# Mutating a minibinder against a flatworm LIM domain protein

The target is a LIM zinc-binding domain-containing protein from flatworms (Platyhelminthes). The site is an extended surface of strands, loops and helices, mixing hydrophobic patches, charged side chains and exposed backbone.

Target sequence: MSDSKMTGAESGEVFQCSNCEKSLVGQRYILNSEKPYCIDCYDANFTNSCAACGKRITSASKDLSFQDRHWHEACFVCTECKSSLADRPFATKDDAIFCPDCFDEKFAARCDGCGKTFKAAMRKYEYKGGAWHEECFLCAECHQPIGAKSFIPRGGDIICVQCYEDKFAQKCAKCEAVWKTYFI

Starting binder, 89 residues: PPEWPRPRRNYSGLVVFFVAELMRIDEDGRLVPADPRQVPRARLRDRVDDMEAILRDGELREYLLANNRSEEEVAEAERAFRRVIRSLQ

In silico complex, binder last:
């Protein structure tokens, strides 16, 4: 038995699938690298596999790509909310895909004052392992943002220097001088 | 902030599918339009946007040239696609 047929040089062309050798006479066919294939063989051998479901993305189906991965349009959904991301911005982490809102909610650092996430490019205050929005890093007494000013840590709270001097600093009975303790 | 990425639409499978629907090879090996009666218009009605994108973005041309089709065959295929799109609108 011989499988060695000369392609393109044989007497009398045999019009058949280059993979399964099924006749393509009167049938639809696909050219791939100048060779004819039946639809089924093309879809089984020359199409991408979906990164979400693992099945081939057939020629009749839409194929979405990012980097070297591919998805059915219906499979390109946020891992958390299942909303379609086909024509939308998205994020990836650990090979899962997310809409930006779910990504931020699940993975973004949160302000220790308000509990909300930090948006990109926002300034944040970091202190002893915590992080705050500028407007959330408040004096515990006057409730004003500390901003760029110095502050006094006190019992787990942050007190602006002004409030500390006005309300908590001890005074010398003789001269009414204010005892001050500064950090930063 | 960095721009969030977007997925790209990959038309390589759909180009192949639409060529298989709309085009045939004649006895001389030339790419020619299918007989209009062989074109399944009902199955193509919801695909007009994809066919238009494939024409606009040059995907049909790129596919045919990569399969050694002539410029004349490319032009004929583009005309055939446009005729089908018009008939579906």
């Amino acid at each position: 038995m011989s499988d060695s047929k000369m392609t393109g040089a044989e007497s009398g062309e045999v019009f058949q699938c280059s993979n399964c050798e099924k006749s393509l006479v009167g049938q639809r066919y696909i050219l791939n690298s100048e060779k004819p294939y039946c639809i089924d063989c093309y879809d089984a051998n020359f199409t991408n596999s979906c990164a979400a479901c693992g099945k081939r993305i057939t020629s009749a189906s839409k194929d979405l790509s990012f980097q070297d991965r591919h998805w059915h349009e219906a499979c390109f959904v946020c891992t958390e909310c299942k909303s379609s991301l086909a024509d939308r911005p998205f994020a990836t982490k650990d090979d899962a895909i997310f809409c930006p809102d779910c990504f931020d909610e699940k993975f973004a650092a949160r302000c220790d004052g308000c509990g909300k996430t930090f948006k990109a490019a926002m300034r944040k205050y970091e202190y002893k392992g915590g992080a705050w929005h500028e407007e959330c890093f408040l004096c515990a007494e006057c409730h004003q943002p500390i901003g760029a000013k110095s502050f006094i840590p006190r019992g787990g709270d942050i007190i602006c220097v002004q409030c500390y001097e006005d309300k908590f600093a001890q005074k010398c009975a003789k001269c009414e001088a204010v005892w001050k303790t500064y950090f930063i | 902030p960095p721009e969030w990425p977007r997925p790209r639409r990959n038309y390589s499978g759909l180009v192949v599918f639409f060529v298989a629907e709309l085009m045939r090879i004649d006895e001389d090996g030339r790419l020619v339009p299918a007989d209009p009666r062989q074109v399944p218009r009902a199955r193509l009605r919801d695909r007009v946007d994809d066919m238009e994108a494939i024409l606009r973005d040059g995907e049909l041309r790129e596919y045919l040239l990569a399969n050694n089709r002539s410029e004349e065959e490319v032009a004929e295929a583009e005309r055939a696609f446009r005729r089908v799109i018009r008939s579906l609108q």

The binder's N-terminal loop runs along target residues D63 to F66 and over P89 and F90. Its first helix lies against target I30, Y42 and S59 to S61, and its fourth helix meets target L31, S33 and E34.

All structures here are computed, and each effect on binding is a judgment of a predicted interface, not a measurement. Each variant adds one binder mutation to the parent, the best design so far.

1. P5G replaces a loop proline that rests on target F66 and F90 and shares a backbone hydrogen bond with F90. Modelled with the target, the variant is seemingly a far weaker binder than the parent. It cannot be placed reliably. Glycine probably costs both the ring's hydrophobic surface and its restraint on the backbone.

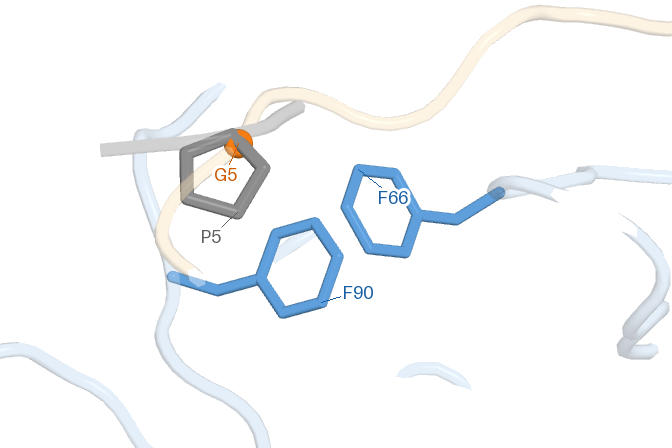
P5G beside target F66 and F90, with the old side chain gray, the new residue orange and target residues blue. Dashes in these pictures mark polar contacts in a single prediction; the description keeps to bonds found in a majority of the models.

2. N10M changes a loop asparagine that hydrogen-bonds to target D63 through both backbone and side chain. The mutation presumably makes binding inferior to the parent's. No dependable complex emerges, but methionine lacks the amide and is unlikely to preserve the side-chain bond.

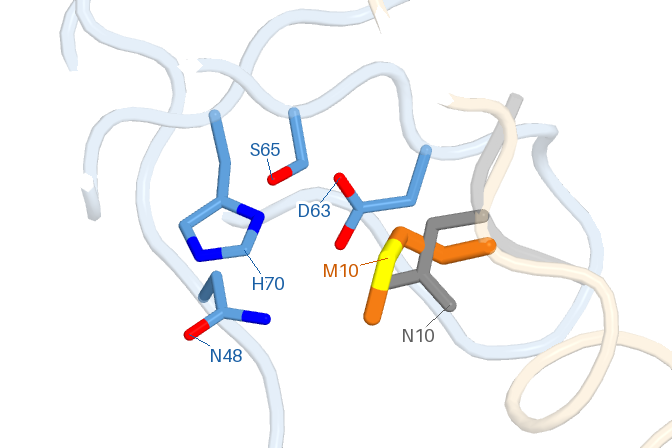
N10M with target N48, D63, S65 and H70.

3. N10K puts a positive charge in place of the same asparagine, beside the target's acidic D63. The variant is expected to fall far short of the parent in binding. Its contacts are uncertain. Both substitutions suggest that this spot needs asparagine's compact hydrogen-bonding geometry, which a long side chain fails to supply even with a complementary charge.

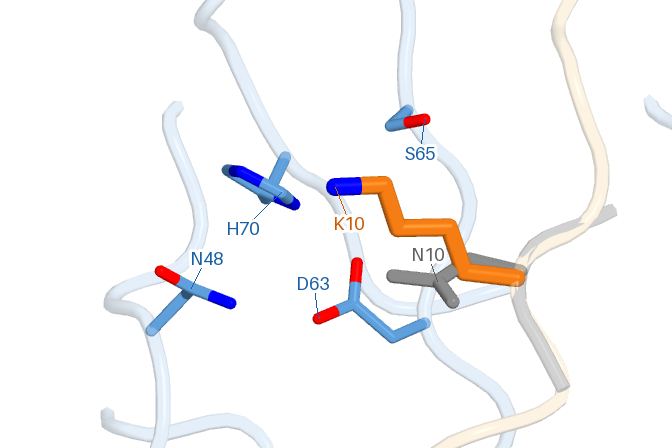
N10K with target N48, D63, S65 and H70.

4. G13R adds a long side chain to the first helix, where glycine only grazes target S59. Against the parent, it loses on predicted affinity. The arginine hydrogen-bonds to the backbone of target F46 and touches T47 and D63. However, binder L14 loses its bond to target S59 and its packing on A60, and binder E21 stops packing on target R28. Making room for arginine seems to displace the helix.

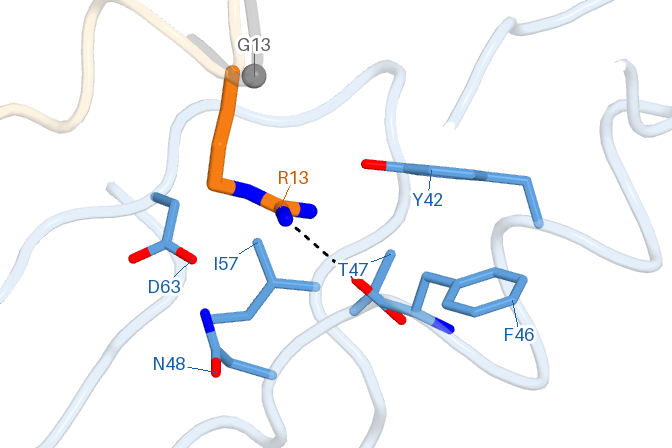
G13R with target F46, T47 and D63, the old binder superimposed on the new model.

5. P5L offers leucine in place of the proline on target F66 and F90. Relative to the parent, it greatly weakens the computed association. The binder's placement is unreliable. Since leucine is also nonpolar, hydrophobicity alone is apparently not enough here.

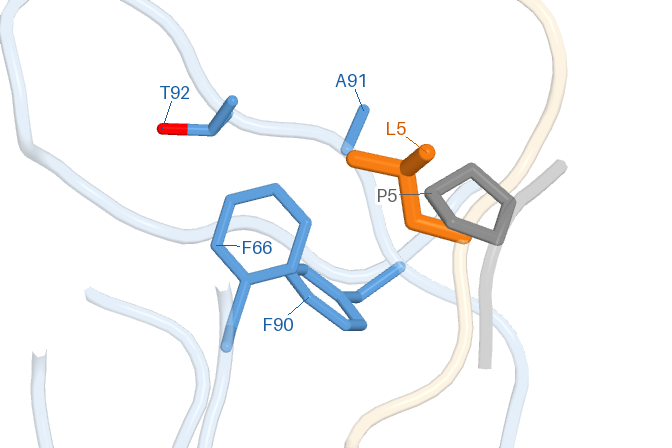
P5L with target F66, F90, A91 and T92.

6. G13P swaps the helical glycine near target S59 for proline. The modelled variant appears to be a much weaker binder than the parent. No trustworthy arrangement is found. Proline may distort the backbone beside binder L14, and like arginine it adds bulk where there seems to be little room.

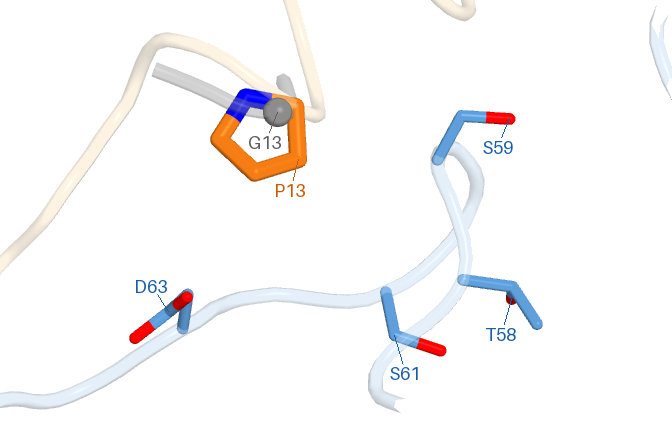
G13P with target T58, S59, S61 and D63.

7. P5W substitutes a large aromatic residue for the proline against target F66 and F90. Binding is predicted to be inferior to the parent's. Tryptophan keeps proline's contacts, and a few appear elsewhere, but binder W4 loses target P89 and binder L14 loses contacts with target S59 and A60. Aromatic packing may partly compensate for the missing proline, whose shape still seems to suit the loop best.

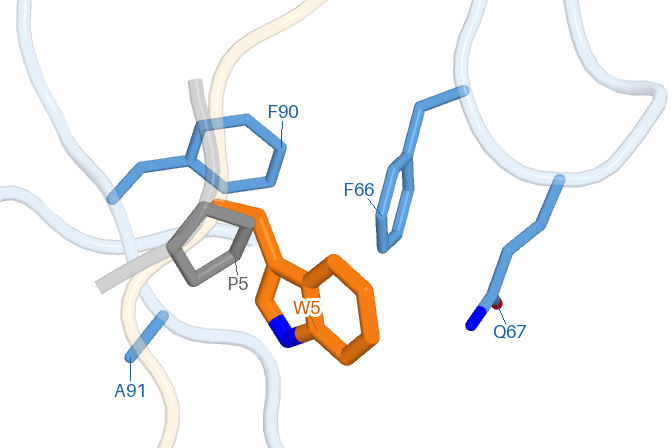
P5W with target F66, Q67, F90 and A91.

8. S12T adds a methyl group to a first-helix serine with no consistent target contact. The variant is expected to surpass the parent in binding, and it becomes the new parent. Threonine just brushes target Y42, too faint a contact to explain the gain.

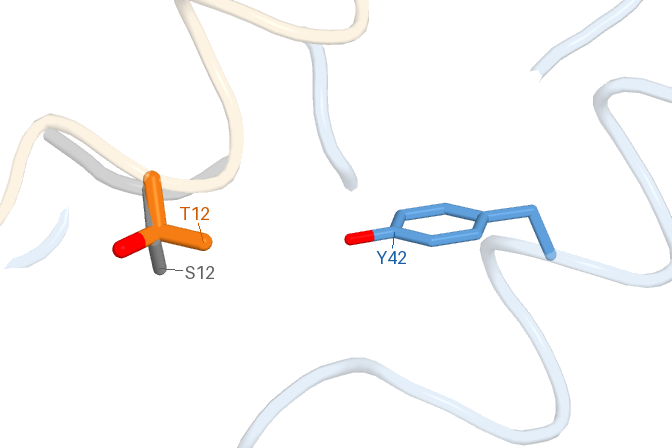
S12T with target Y42.

9. V16A trims a first-helix valine that sits against target I30 and Y42. The variant wins over the parent on predicted affinity and is carried forward. Alanine keeps I30 and gives up Y42, while binder L14 regains packing on target S61. The smaller side chain may let the helix seat more comfortably.

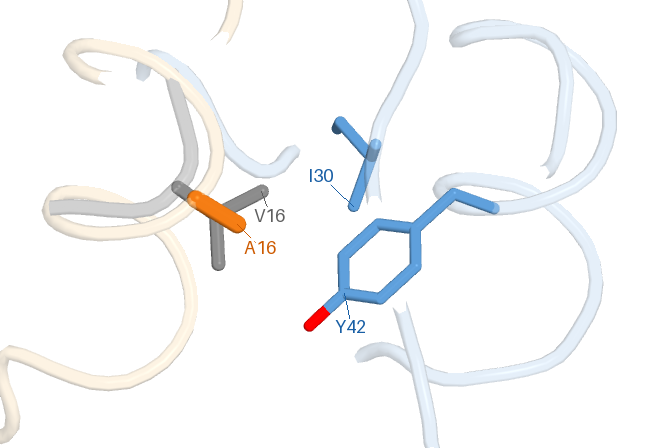
V16A with target I30 and Y42.

10. A34Y enlarges a loop alanine that has no lasting contact with the target. The mutation strengthens the computed association relative to the parent, and joins S12T and V16A. Tyrosine lies against target R28, which exchanges its salt bridge to binder E21 for hydrogen bonds to the backbone of binder A20 and E21. R28 is also no longer near the binder's like-charged R43, and A20 gains contact with target I30. The ring probably holds the arginine in a more favorable position.

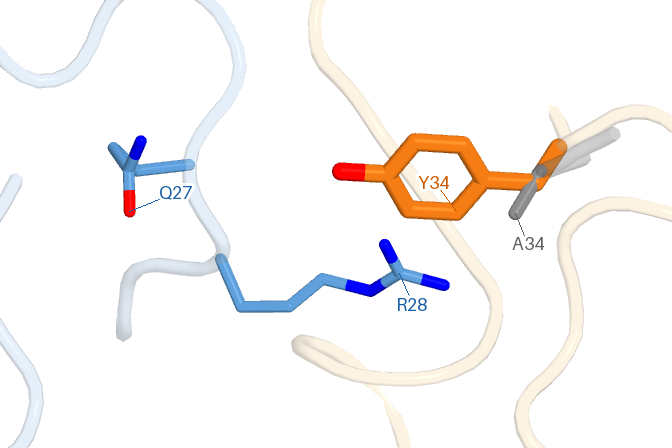
A34Y with target Q27 and R28.

11. Q38Y replaces a loop glutamine whose backbone hydrogen-bonds to target R28. In the modelled complex, the variant seems no different as a binder, so the parent stays. The bond persists, presumably because it does not depend on the side chain.

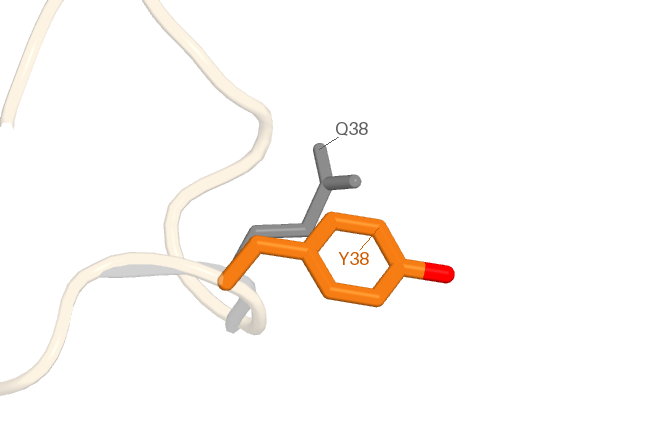
Q38Y, with no target residue near enough to be drawn.

12. R6K alters a loop arginine that bonds to the backbone of target D87 and leans on P89. Predicted binding is on par with the parent, which is retained. Lysine drops the hydrogen bond but packs against target R88 and P89, perhaps an even trade.

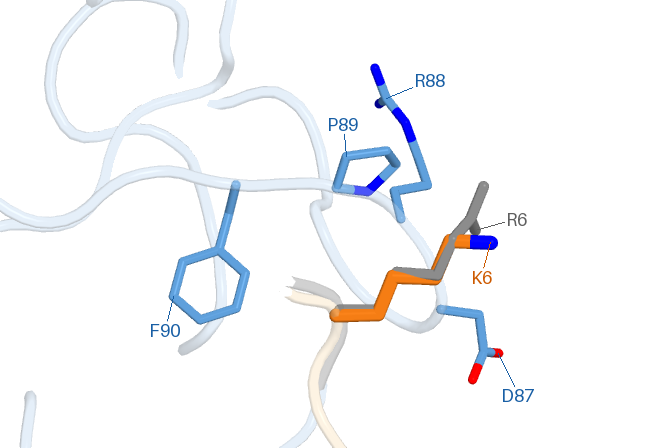
R6K with target D87, R88, P89 and F90.

13. I25V shortens a strand isoleucine that touches target M6 and Y29 and bonds to Y29 through its backbone. The variant is expected to equal the parent in binding and is not kept. Valine preserves the bond and packs on target A9 and L31 instead, while binder Y63 stops packing on L31. Either branched side chain seems to find adequate hydrophobic partners.

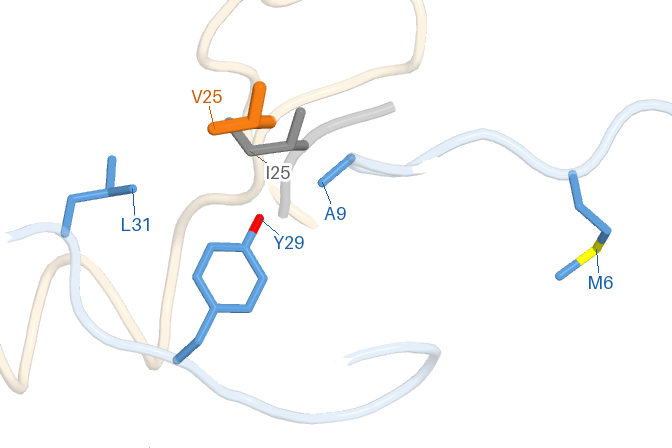
I25V with target M6, A9, Y29 and L31.

14. Y34P exchanges the tyrosine lying on target R28 for proline. Against the parent, the variant loses on computed affinity. Proline makes no stable target contact, and R28 leaves the backbone of binder A20 and E21, resuming its salt bridge with E21 near binder R43. This mirrors the alanine arrangement, supporting the idea that the aromatic ring positions R28.

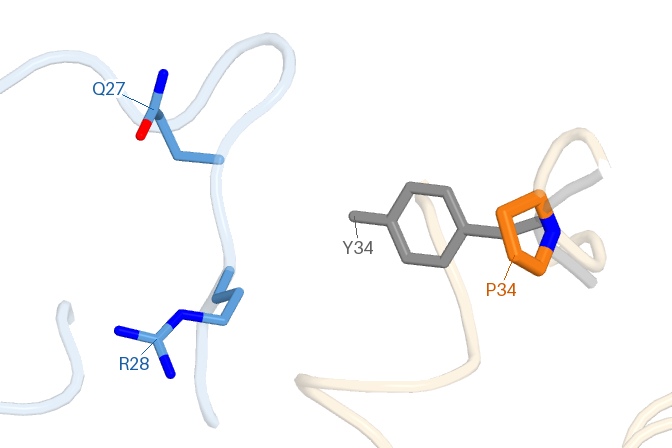
Y34P with target Q27 and R28.

15. R8I replaces a loop arginine that hydrogen-bonds to target S65 through its backbone. The mutation leaves the predicted association essentially unchanged, and the parent stands. Isoleucine makes the same bonds, suggesting that the main chain does the work here.

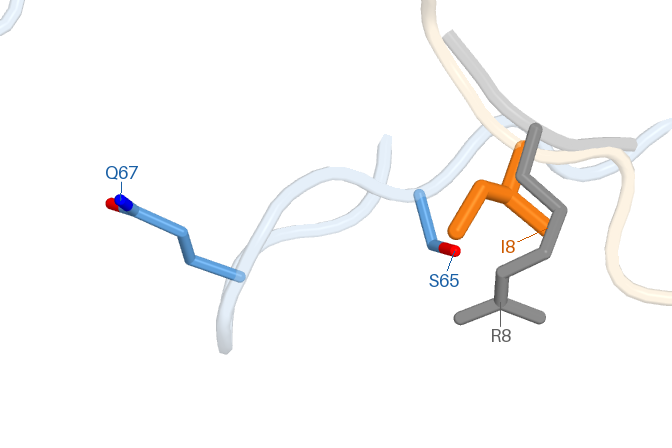
R8I with target S65 and Q67.

16. E27D shortens a loop glutamate that only skims target A9 and E10. As modelled, the variant binds about as well as the parent and is set aside. Aspartate lightly touches target G8 and S11 instead. Neither acid appears to contribute much at this edge of the site.

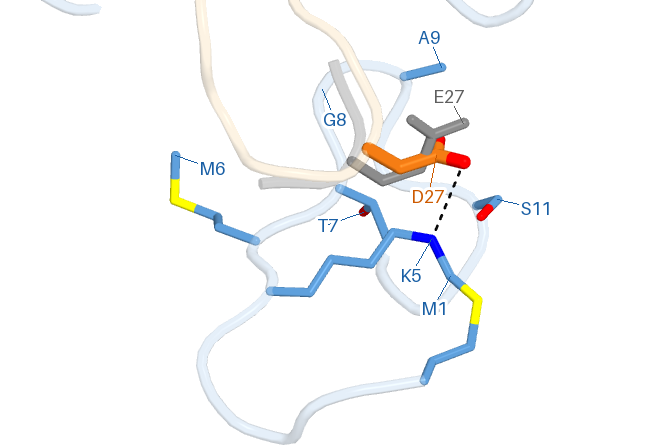
E27D with target G8, A9, S11 and their neighbors.

17. N67F changes a fourth-helix asparagine that rests on target L31 and hydrogen-bonds to the backbone of S33 and E34. It presumably makes the binder inferior to the parent in the modelled complex. Phenylalanine only grazes this stretch, and binder I25, Y63 and N68 lose their packing on target Y29, L31 and E34, respectively. The amide likely anchors the helix through bonds that a nonpolar ring cannot form.

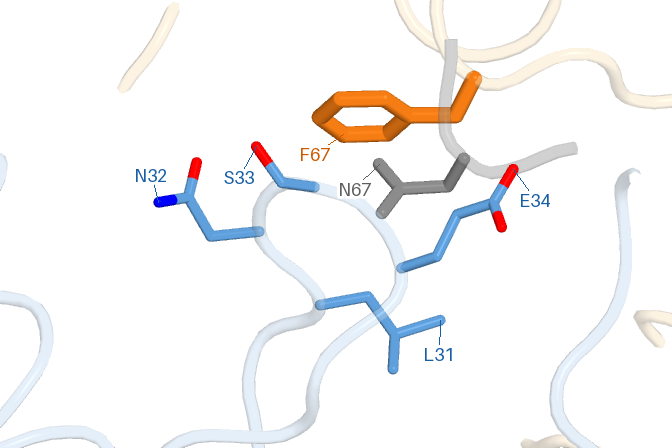
N67F with target L31, N32, S33 and E34.

The best design overall carries S12T, V16A and A34Y. Its interface is modelled with confidence, and it is predicted to bind far better than the starting binder.

Final sequence: PPEWPRPRRNYTGLVAFFVAELMRIDEDGRLVPYDPRQVPRARLRDRVDDMEAILRDGELREYLLANNRSEEEVAEAERAFRRVIRSLQ

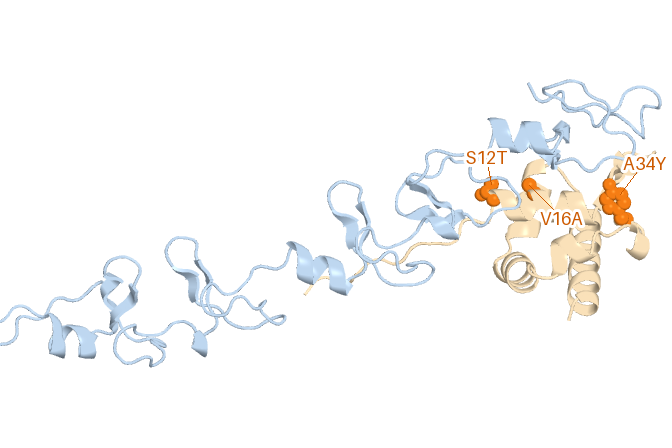
The final complex, with the target pale blue, the binder pale orange and the side chains of T12, A16 and Y34 as orange spheres.

The predictions favor a binder whose N-terminal loop lays rings on the target's hydrophobic surface: W4 on target P89, A91, P100 and F103, P5 on F66 and F90, and P7 on F76 and F90. Of these, only position 5 is varied, and proline outperforms glycine, leucine and tryptophan. Asparagine is preferred at binder positions 10 and 67, where it bonds to target D63 and to the backbone of S33 and E34.

In the binder's first helix, the models favor threonine at 12 and small residues facing the target, with glycine at 13 and alanine at 16. Position 34 does best with a tyrosine against target R28. Positions 6, 8, 25, 27 and 38 each tolerate the one substitution tried. The predictions argue against replacing the proline at 5, crowding position 13, removing the aromatic ring at 34, or trading either anchoring amide for a larger side chain that cannot reproduce its hydrogen bonds.